# Designing a minibinder for an FMN reductase-like protein

The target, an NADPH-dependent FMN reductase-like domain-containing protein from Peptoniphilus faecalis: MHIVCVIGSNYDKSIGAQIILNIVKSLGHNYTYEILDLKNLNTRFCLGCGSCFNTGLCPLDSVDDLSFIKNTLKSADIIILYSSVYVLSVSGLMKNLIGRCVLYCHTLELGGKLGFTITSTSETGGQKVSEYLKQVQTSMRIKNLDNYIYRKVDNNVSDFILEVSKKLITK

The starting binder, 75 residues long: PPPPRRRYRLIIRPPGGDGPPVRAVFSIETILALDLDIDPVLEVHFAADPDELAALRAKIRRLRRRGYRVELVEQ

Co-folded model of the target and the binder:
């Protein structure tokens, strides 16, 4: 099974990458993995133009990294979305990716894939963002299996990684 | 203005590791902050300027002293 992880966070001091890489370490050789940190990819803003509904293609996909991201998502058996909380919502990077992928809400291209979400926050605001990411996966026809919230104030990242890794194995 | 970044591929193989790599796209800031001593082979794509690359080479030397095989290839 192939796991694709998408990290949408600008200023989390690499917490997202740390969490994801340690989950990969815990799951080991039973899976294959691809990890996309959006801050290192060129994702131009969605224009809201509607061209993808008319043609099946976003015109910006030829000039940024979205075609690569979309192909990577389509290759997955399991999709993990990671976002930090920014002003009561997902990060701008994650929100823009969701907008650029709006066509998946109307097609079956991601149908049958399994999904998990991880939300990180300093202390509060994680529940609503976690619920939003679950709704995004469901709207894209991904079977969302579980949703996790990491609170930085708890300072227990190792316990969090262990908990998530155990649940990923059983699902 | 900061010097231009070039693109690289970093491949880290643990002792005795030869399975399919974990493929990742990370920023250089993230790579420098991470513990890269994972059990699977790790392949990371990133961009870096010369000063950032020098910092990474120090981290690579520490990994090699611990028995990891590390390749750094400019794209």
């Amino acid at each position: 099974m192939h796991i694709v992880c998408v990290i949408g966070s600008n200023y989390d001091k690499s917490i997202g990458a740390q969490i994801i890489l340690n989950i990969v370490k815990s799951l080991g050789h039973n899976y294959t993995y691809e990890i996309l940190d959006l801050k290192n990819l060129n994702t131009r803003f969605c224009l809201g133009c509607g061209s993808c509904f008319n043609t099946g293609l976003c015109p910006l996909d030829s000039v940024d990294d979205l075609s690569f991201i979309k192909n990577t998502l389509k290759s997955a058996d399991i999709i993990i979305l990671y976002s930090s909380v920014y002003v009561l919502s997902v990060s701008g990077l994650m929100k823009n990716l969701i907008g650029r992928c709006v066509l998946y809400c109307h097609t079956l291209e991601l149908g049958g894939k399994l999904g998990f979400t991880i939300t990180s926050t300093s202390e509060t605001g994680g529940q609503k963002v976690s619920e939003y990411l679950k709704q995004v996966q469901t709207s894209m026809r991904i079977k969302n299996l579980d949703n996790y919230i990491y609170r930085k104030v708890d300072n227990n990242v190792s316990d969090f990684i262990l908990e998530v890794s155990k649940k990923l194995i059983t699902k | 203005p900061p010097p231009p970044r070039r693109r690289y591929r970093l491949i880290i193989r643990p002792p005795g590791g030869d399975g399919p790599p974990v493929r990742a796209v990370f920023s250089i800031e993230t790579i420098l902050a991470l513990d890269l001593d994972i059990d699977p082979v790790l392949e990371v794509h990133f961009a870096a300027d010369p000063d950032e690359l020098a910092a990474l080479r120090a981290k690579i030397r520490r990994l090699r002293r611990r028995g990891y095989r590390v390749e750094l290839v400019e794209q």

The site combines an exposed target strand, from Thr32 to Asp37, with a neighboring helix bearing Ala17, Gln18, Leu21, Val24 and Lys25, and the surrounding loops. The starting binder pairs its second strand with the target strand through the backbones of its Arg23 and Val25, while its Leu34 and Ile38 rest against the helix.

All structures and changes in binding here come from computation, not experiment. Each design mutates the running best, initially the starting binder, and is compared with it.

## 1. What does Val25Tyr do?

Result: The design is predicted to bind better and becomes the running best. Binder position 25, on the pairing strand, keeps its backbone hydrogen bonds to target Ile35 and Asp37. Valine's side chain packs against target Leu41, whereas tyrosine also reaches Leu36 and Phe68. Covering more of this hydrophobic patch with an aromatic ring probably explains the gain.

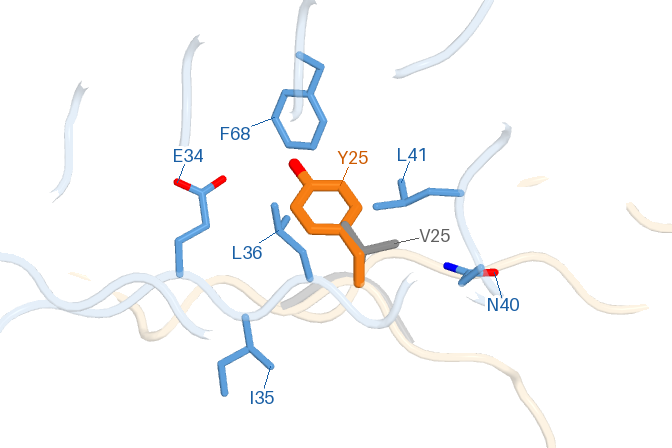
Val25Tyr near target Leu36, Leu41 and Phe68, with the old side chain gray, the new one orange and target residues blue. In every panel, a dashed line is a polar contact in that particular model; the description keeps to bonds found in a majority of the models.

## 2. How does Val41Asn fare?

Result: Predicted binding is about the same, so the running best stays. Neither valine nor asparagine at this binder loop position makes lasting contact with the target, which may be why a polar replacement is tolerated.

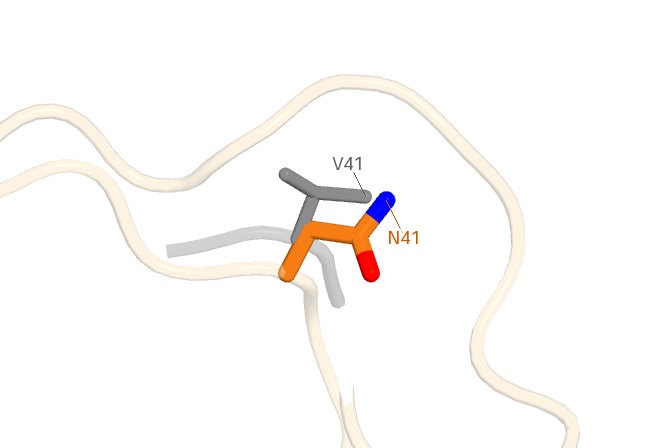
Val41Asn, with no target residue close enough to draw.

## 3. What comes of Ala24Met/Ile38Met?

Result: The modelled interaction is essentially unchanged, and the pair is not kept. On the binder strand, Met24 retains alanine's contact with target Ile35 and adds Leu21. In the loop, Met38 meets target Leu21 and Lys25 as isoleucine does. The flexible methionines seem to fit without offering a net advantage.

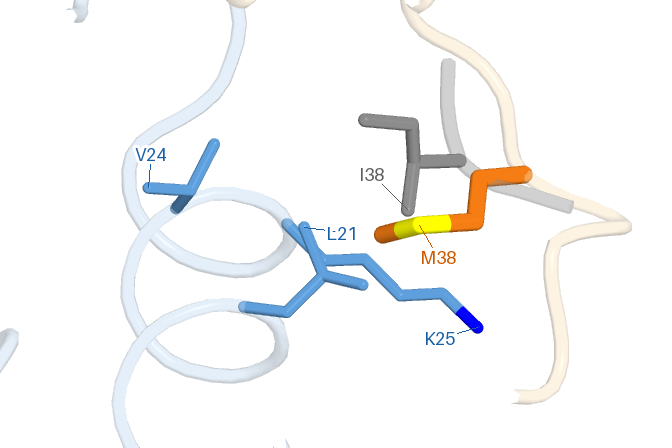
Ile38Met beside target Leu21, Val24 and Lys25.

## 4. What happens with Ala24Arg?

Result: The design is predicted to bind far worse and is dropped. Binder Ala24 sits against target Ile35, but with arginine there is no reliable model of the complex, so the new contacts are unknown. A long, charged side chain plausibly suits this nonpolar spot poorly.

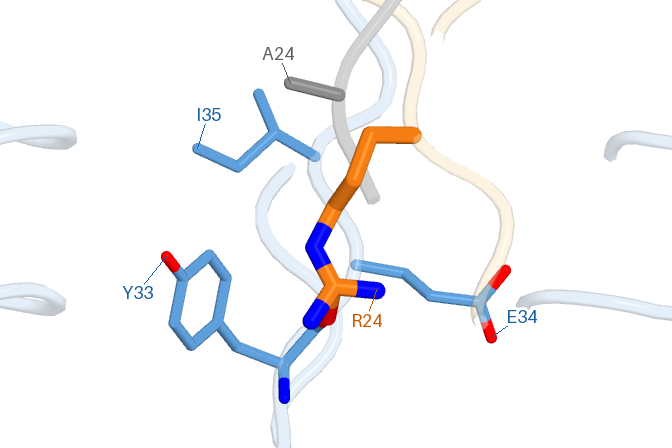
Ala24Arg near target Tyr33, Glu34 and Ile35.

## 5. How does Ala33Leu/Leu36Phe compare?

Result: The pair is computed to be roughly neutral and is set aside. In the binder's first helix, Ala33 only grazes target Ser14, while leucine packs against Lys13 and Ser14. In the following loop, Leu36 brushes target Leu21 and phenylalanine finds no stable partner. Extra hydrophobic bulk at these margins appears to add little.

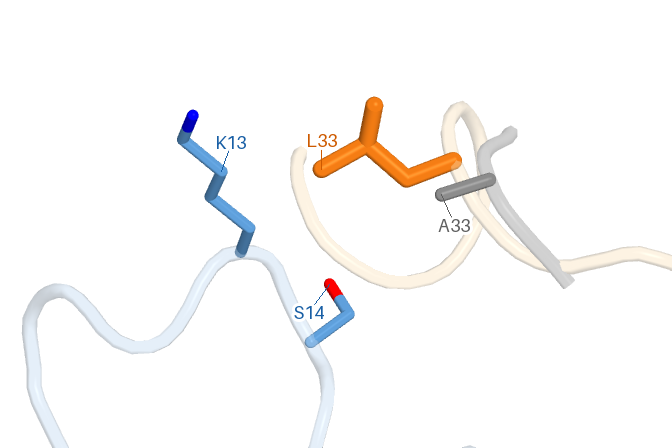
Ala33Leu beside target Lys13 and Ser14.

## 6. What does Asp37Glu/Phe46His do?

Result: The modelled interaction gets weaker, and the running best stands. Binder Asp37, in a loop, forms a salt bridge and a backbone hydrogen bond with target Lys25; glutamate keeps the charge but neither contact. Position 46, on the binder's third strand, only skims target Asn40 with either ring. Losing the hold on Lys25 may matter, but either mutation could be responsible.

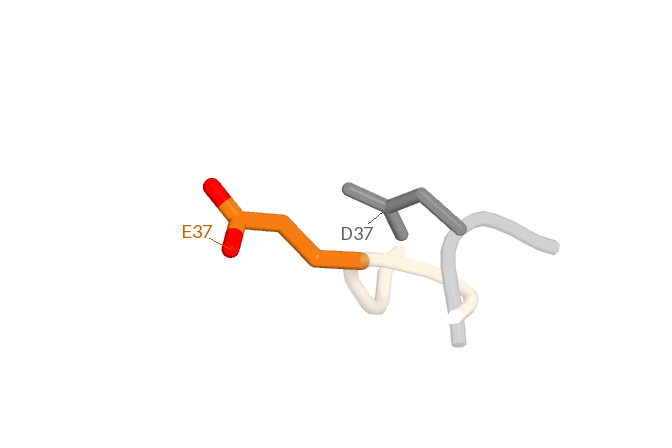
Asp37Glu, with the old binder laid onto the new pose and no target residue near enough to draw.

## 7. What is the effect of Pro1His/Pro21Gln?

Result: The pair is computed to be favorable and becomes the running best. Binder position 1 makes no lasting target contact in either form. Just before the pairing strand, binder Pro21 hardly meets target Tyr33, whereas Gln21 forms a backbone hydrogen bond with it. Glutamine has the backbone NH that proline lacks, so extended strand pairing is a likely explanation, though neither mutation is tested alone.

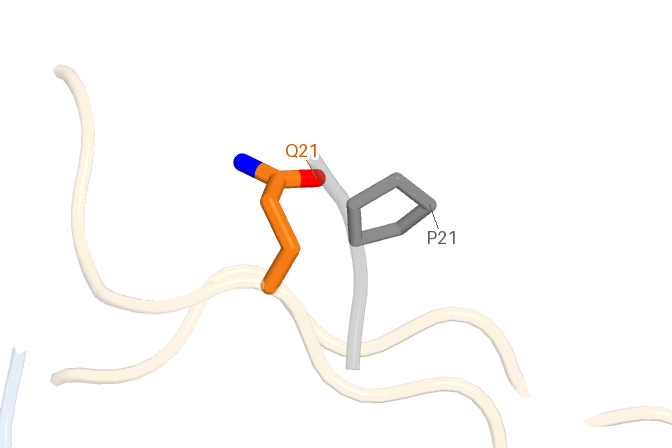
Pro21Gln, with no target residue within drawing range.

## 8. How does Pro40Thr fare?

Result: Predicted binding is much worse, and the mutation is discarded. Binder Pro40 rests on target Val24, while threonine has no persistent contact. The binder shifts, losing the backbone bonds from its Gln21 to target Tyr33 and its Tyr25 to target Asp37. Proline's rigidity may hold this loop in a shape that supports the whole pose.

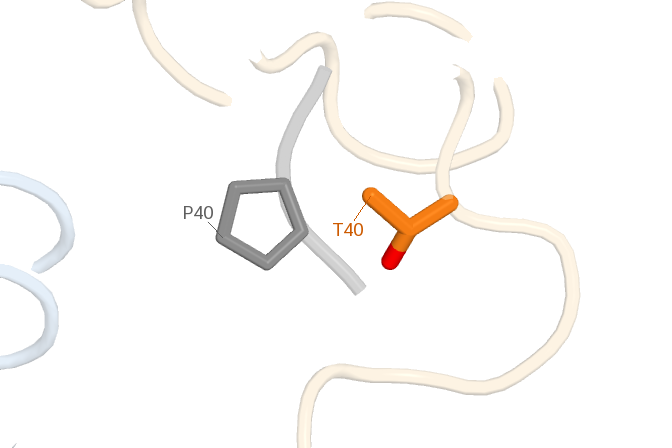
Pro40Thr, with the old binder laid onto the new pose and no target residue close enough to show.

## 9. What follows from Asp39Gly?

Result: Binding is predicted to stay about level, so Asp39 remains. This binder loop residue lies against target Lys25, and glycine gives up the contact. Binder Ile38 gains packing with target Leu21, which may offset the loss.

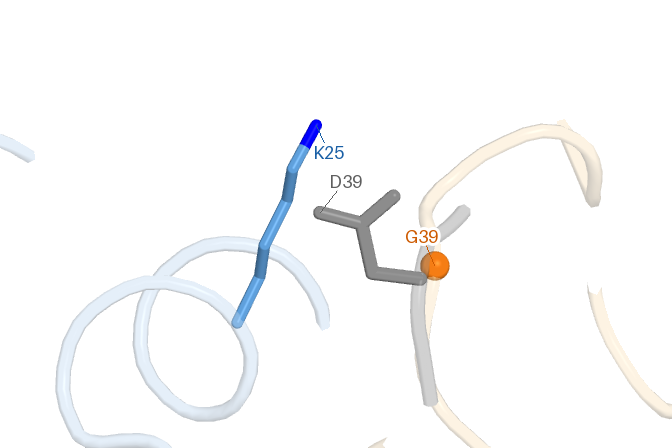
Asp39Gly beside target Lys25.

## 10. What happens with Tyr25Arg?

Result: The design is predicted to bind worse, and tyrosine stays. Arginine preserves the binder strand's backbone bonds and still touches target Phe68, but loses tyrosine's packing against Glu34 and Leu36. Together with the valine comparison, this suggests that the patch rewards a broad aromatic surface more than length alone.

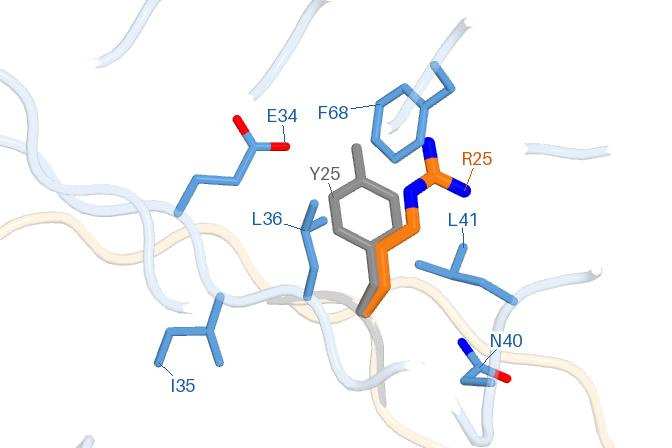
Tyr25Arg near target Glu34, Leu36 and Phe68.

## 11. What does Phe46Arg do?

Result: The modelled interaction gets far weaker, and the mutation is rejected. Both side chains at this binder strand position merely graze target Asn40, so direct contacts do not explain the drop. Elsewhere, binder Gln21 loses its backbone bond to target Tyr33, and binder Leu34 leaves target Ser14 and Ala17. Phe46 may support the binder's own fold, which would also fit the decline in the design containing Phe46His.

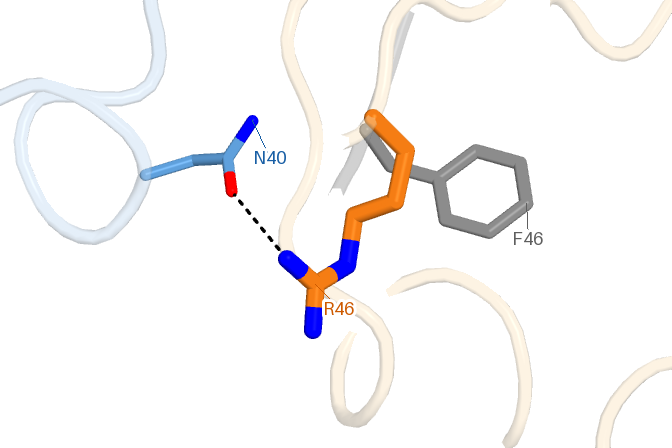
Phe46Arg near target Asn40.

## 12. How does Leu34Val compare?

Result: The modelled interaction gets stronger, making this the running best. The smaller valine in this binder loop keeps leucine's contacts with target Ala17, Gln18 and Leu21, giving up Ser14. Meanwhile, binder Gln21 gains hydrogen bonds and packing with target His29 as binder Pro20 loses its hold nearby. A compact side chain may let the binder settle more favorably against the helix.

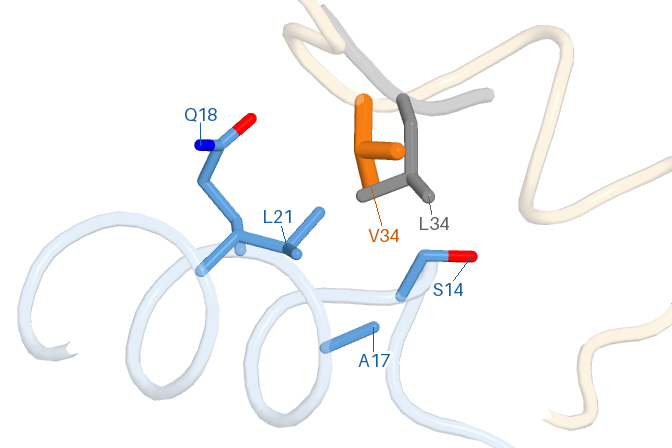
Leu34Val near target Ser14, Ala17, Gln18 and Leu21.

## 13. What comes of Ser27Ala?

Result: There is no appreciable change in predicted binding, and serine is retained. Binder Ser27, in the loop after the pairing strand, packs against target Asn40 and hydrogen bonds to it through the backbone. Alanine scarcely reaches Asn40, suggesting that this polar contact is dispensable.

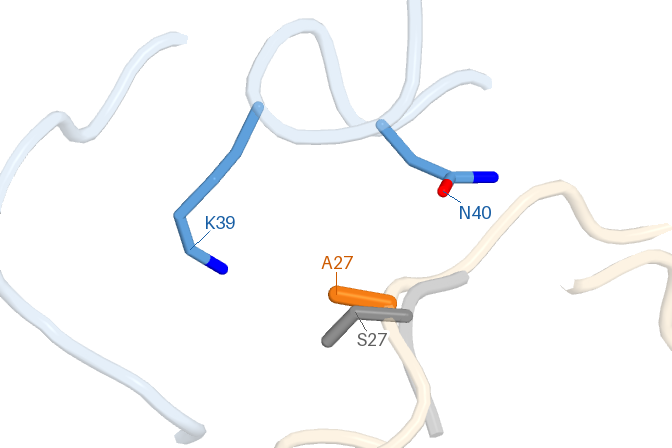
Ser27Ala beside target Lys39 and Asn40.

## 14. What is the effect of Ala24Met/Ile38Leu?

Result: The pair is computed to be highly unfavorable and is dropped. Binder Met24 touches target Leu21 but loses alanine's contact with Ile35. Binder Leu38 still meets target Leu21 and Lys25, while binder Gln21 loses its contacts with target His29. Met24 is tolerated alongside Met38 in design 3, so leucine's different branching may fit poorly beside it. The rest of the binder has also changed since then, so Ile38Leu cannot be singled out.

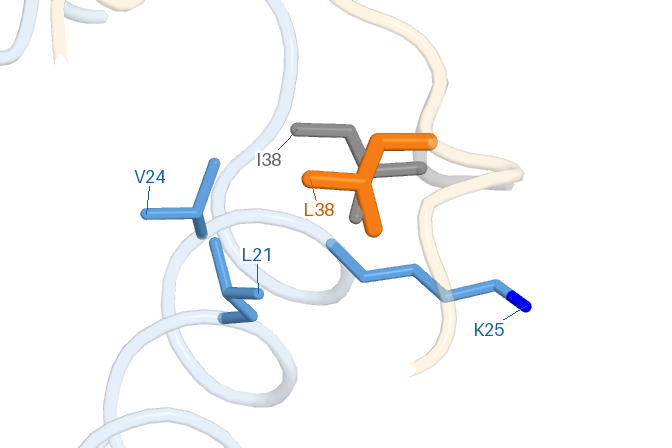
Ile38Leu beside target Leu21, Val24 and Lys25.

## 15. How does Val34Phe/Pro40Met fare?

Result: Predicted binding is worse, leaving the running best in place. Binder Phe34 keeps target Leu21 but loses valine's contacts with Ala17 and Gln18. Binder Met40 packs against target Leu21 and Val24, whereas proline lies on Gly28. Binder Gln21 again loses target His29. Excess bulk at 34 or a looser loop at 40 could account for the decline, and both fit the earlier variants.

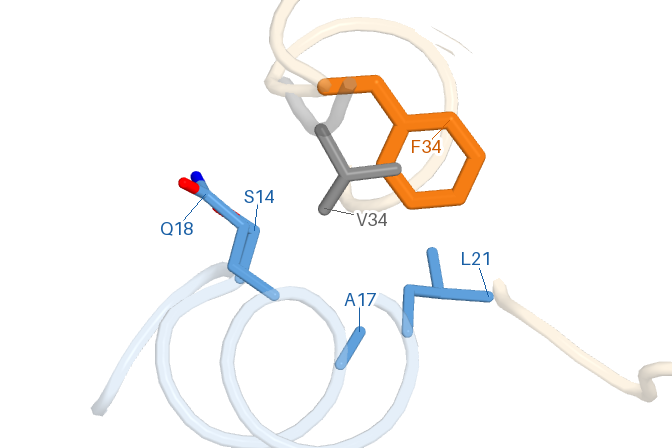
Val34Phe near target Ala17, Gln18 and Leu21.

## 16. What happens with Val22Phe?

Result: The design is predicted to bind much worse and is not kept. On the binder strand, phenylalanine retains valine's contacts with target Tyr33 and Ile35 and adds Leu21 and Val24. However, binder Ala24 loses target Ile35, binder Ile38 loses target Leu21, and binder Gln21 loses its bond to target Tyr31. The ring probably crowds the space between the target's strand and helix, displacing its neighbors.

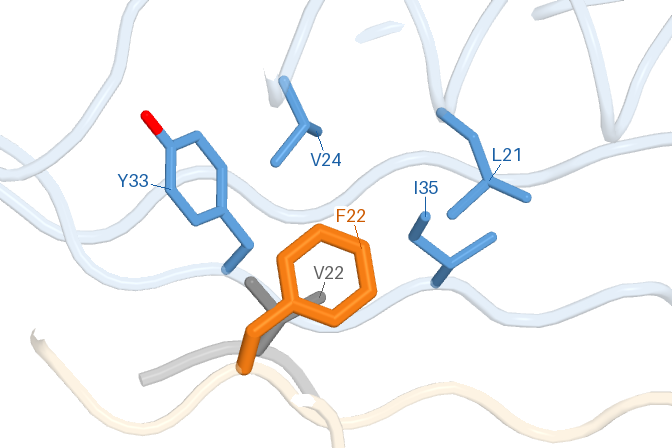
Val22Phe among target Leu21, Val24, Tyr33 and Ile35.

## 17. What does Gln21Leu/Asp35Tyr do?

Result: The pair is computed to be unfavorable, so the running best is unchanged. Binder Leu21 keeps the backbone bond to target Tyr33, but lacks glutamine's hydrogen bonds to target His29 and Tyr31. In the other loop, binder Tyr35 contacts target Gln18 much as aspartate does. Removing the glutamine amide is the likelier cause, although the mutations are not separated.

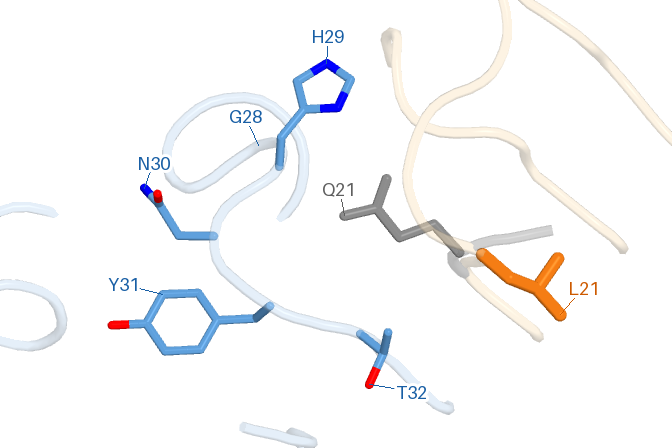
Gln21Leu near target His29, Tyr31 and Thr32.

## The resulting binder

The best design overall is design 12, which carries Pro1His/Pro21Gln/Val25Tyr/Leu34Val. It is predicted to bind far better than the starting binder, and its interface is modelled with confidence.

Its sequence: HPPPRRRYRLIIRPPGGDGPQVRAYFSIETILAVDLDIDPVLEVHFAADPDELAALRAKIRRLRRRGYRVELVEQ

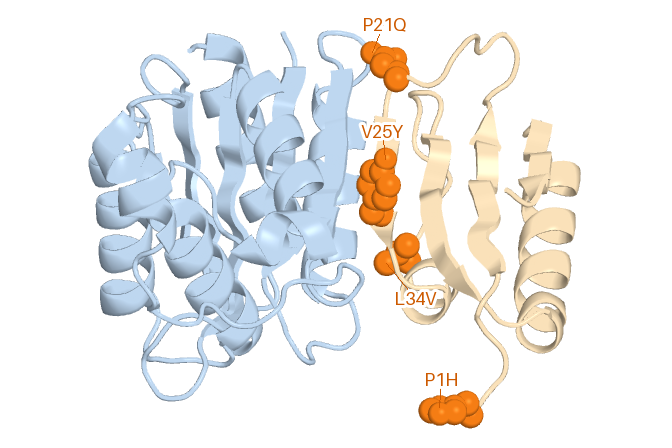
The final complex, with the target pale blue, the binder pale orange and the side chains that differ from the start as orange spheres.

## What does this target want from a binder?

The predictions favor a strand that pairs with the backbone of target Tyr33, Ile35 and Asp37 through binder positions 21, 23 and 25. Glutamine suits 21, where it can also hydrogen bond to the target's His29 loop. Tyrosine suits 25, covering target Leu36 and Phe68.

Against the target's Ile35 and its helix around Leu21, the models favor modest nonpolar side chains: binder Val22, Ala24, Val34 and Ile38, alongside the unaltered Phe26. They also support keeping binder Pro40 and Phe46, probably for shape, and more tentatively Asp37 near target Lys25. Binder positions 27, 39 and 41 tolerate the replacements tried.

The changes predicted to be most harmful are a bulky ring at binder position 22, arginine at 24 or 46, threonine at 40, and Met24 combined with Leu38. Arginine at 25 is also disfavored. Added bulk appears to help on the patch around target Phe68, but not between the target's strand and helix.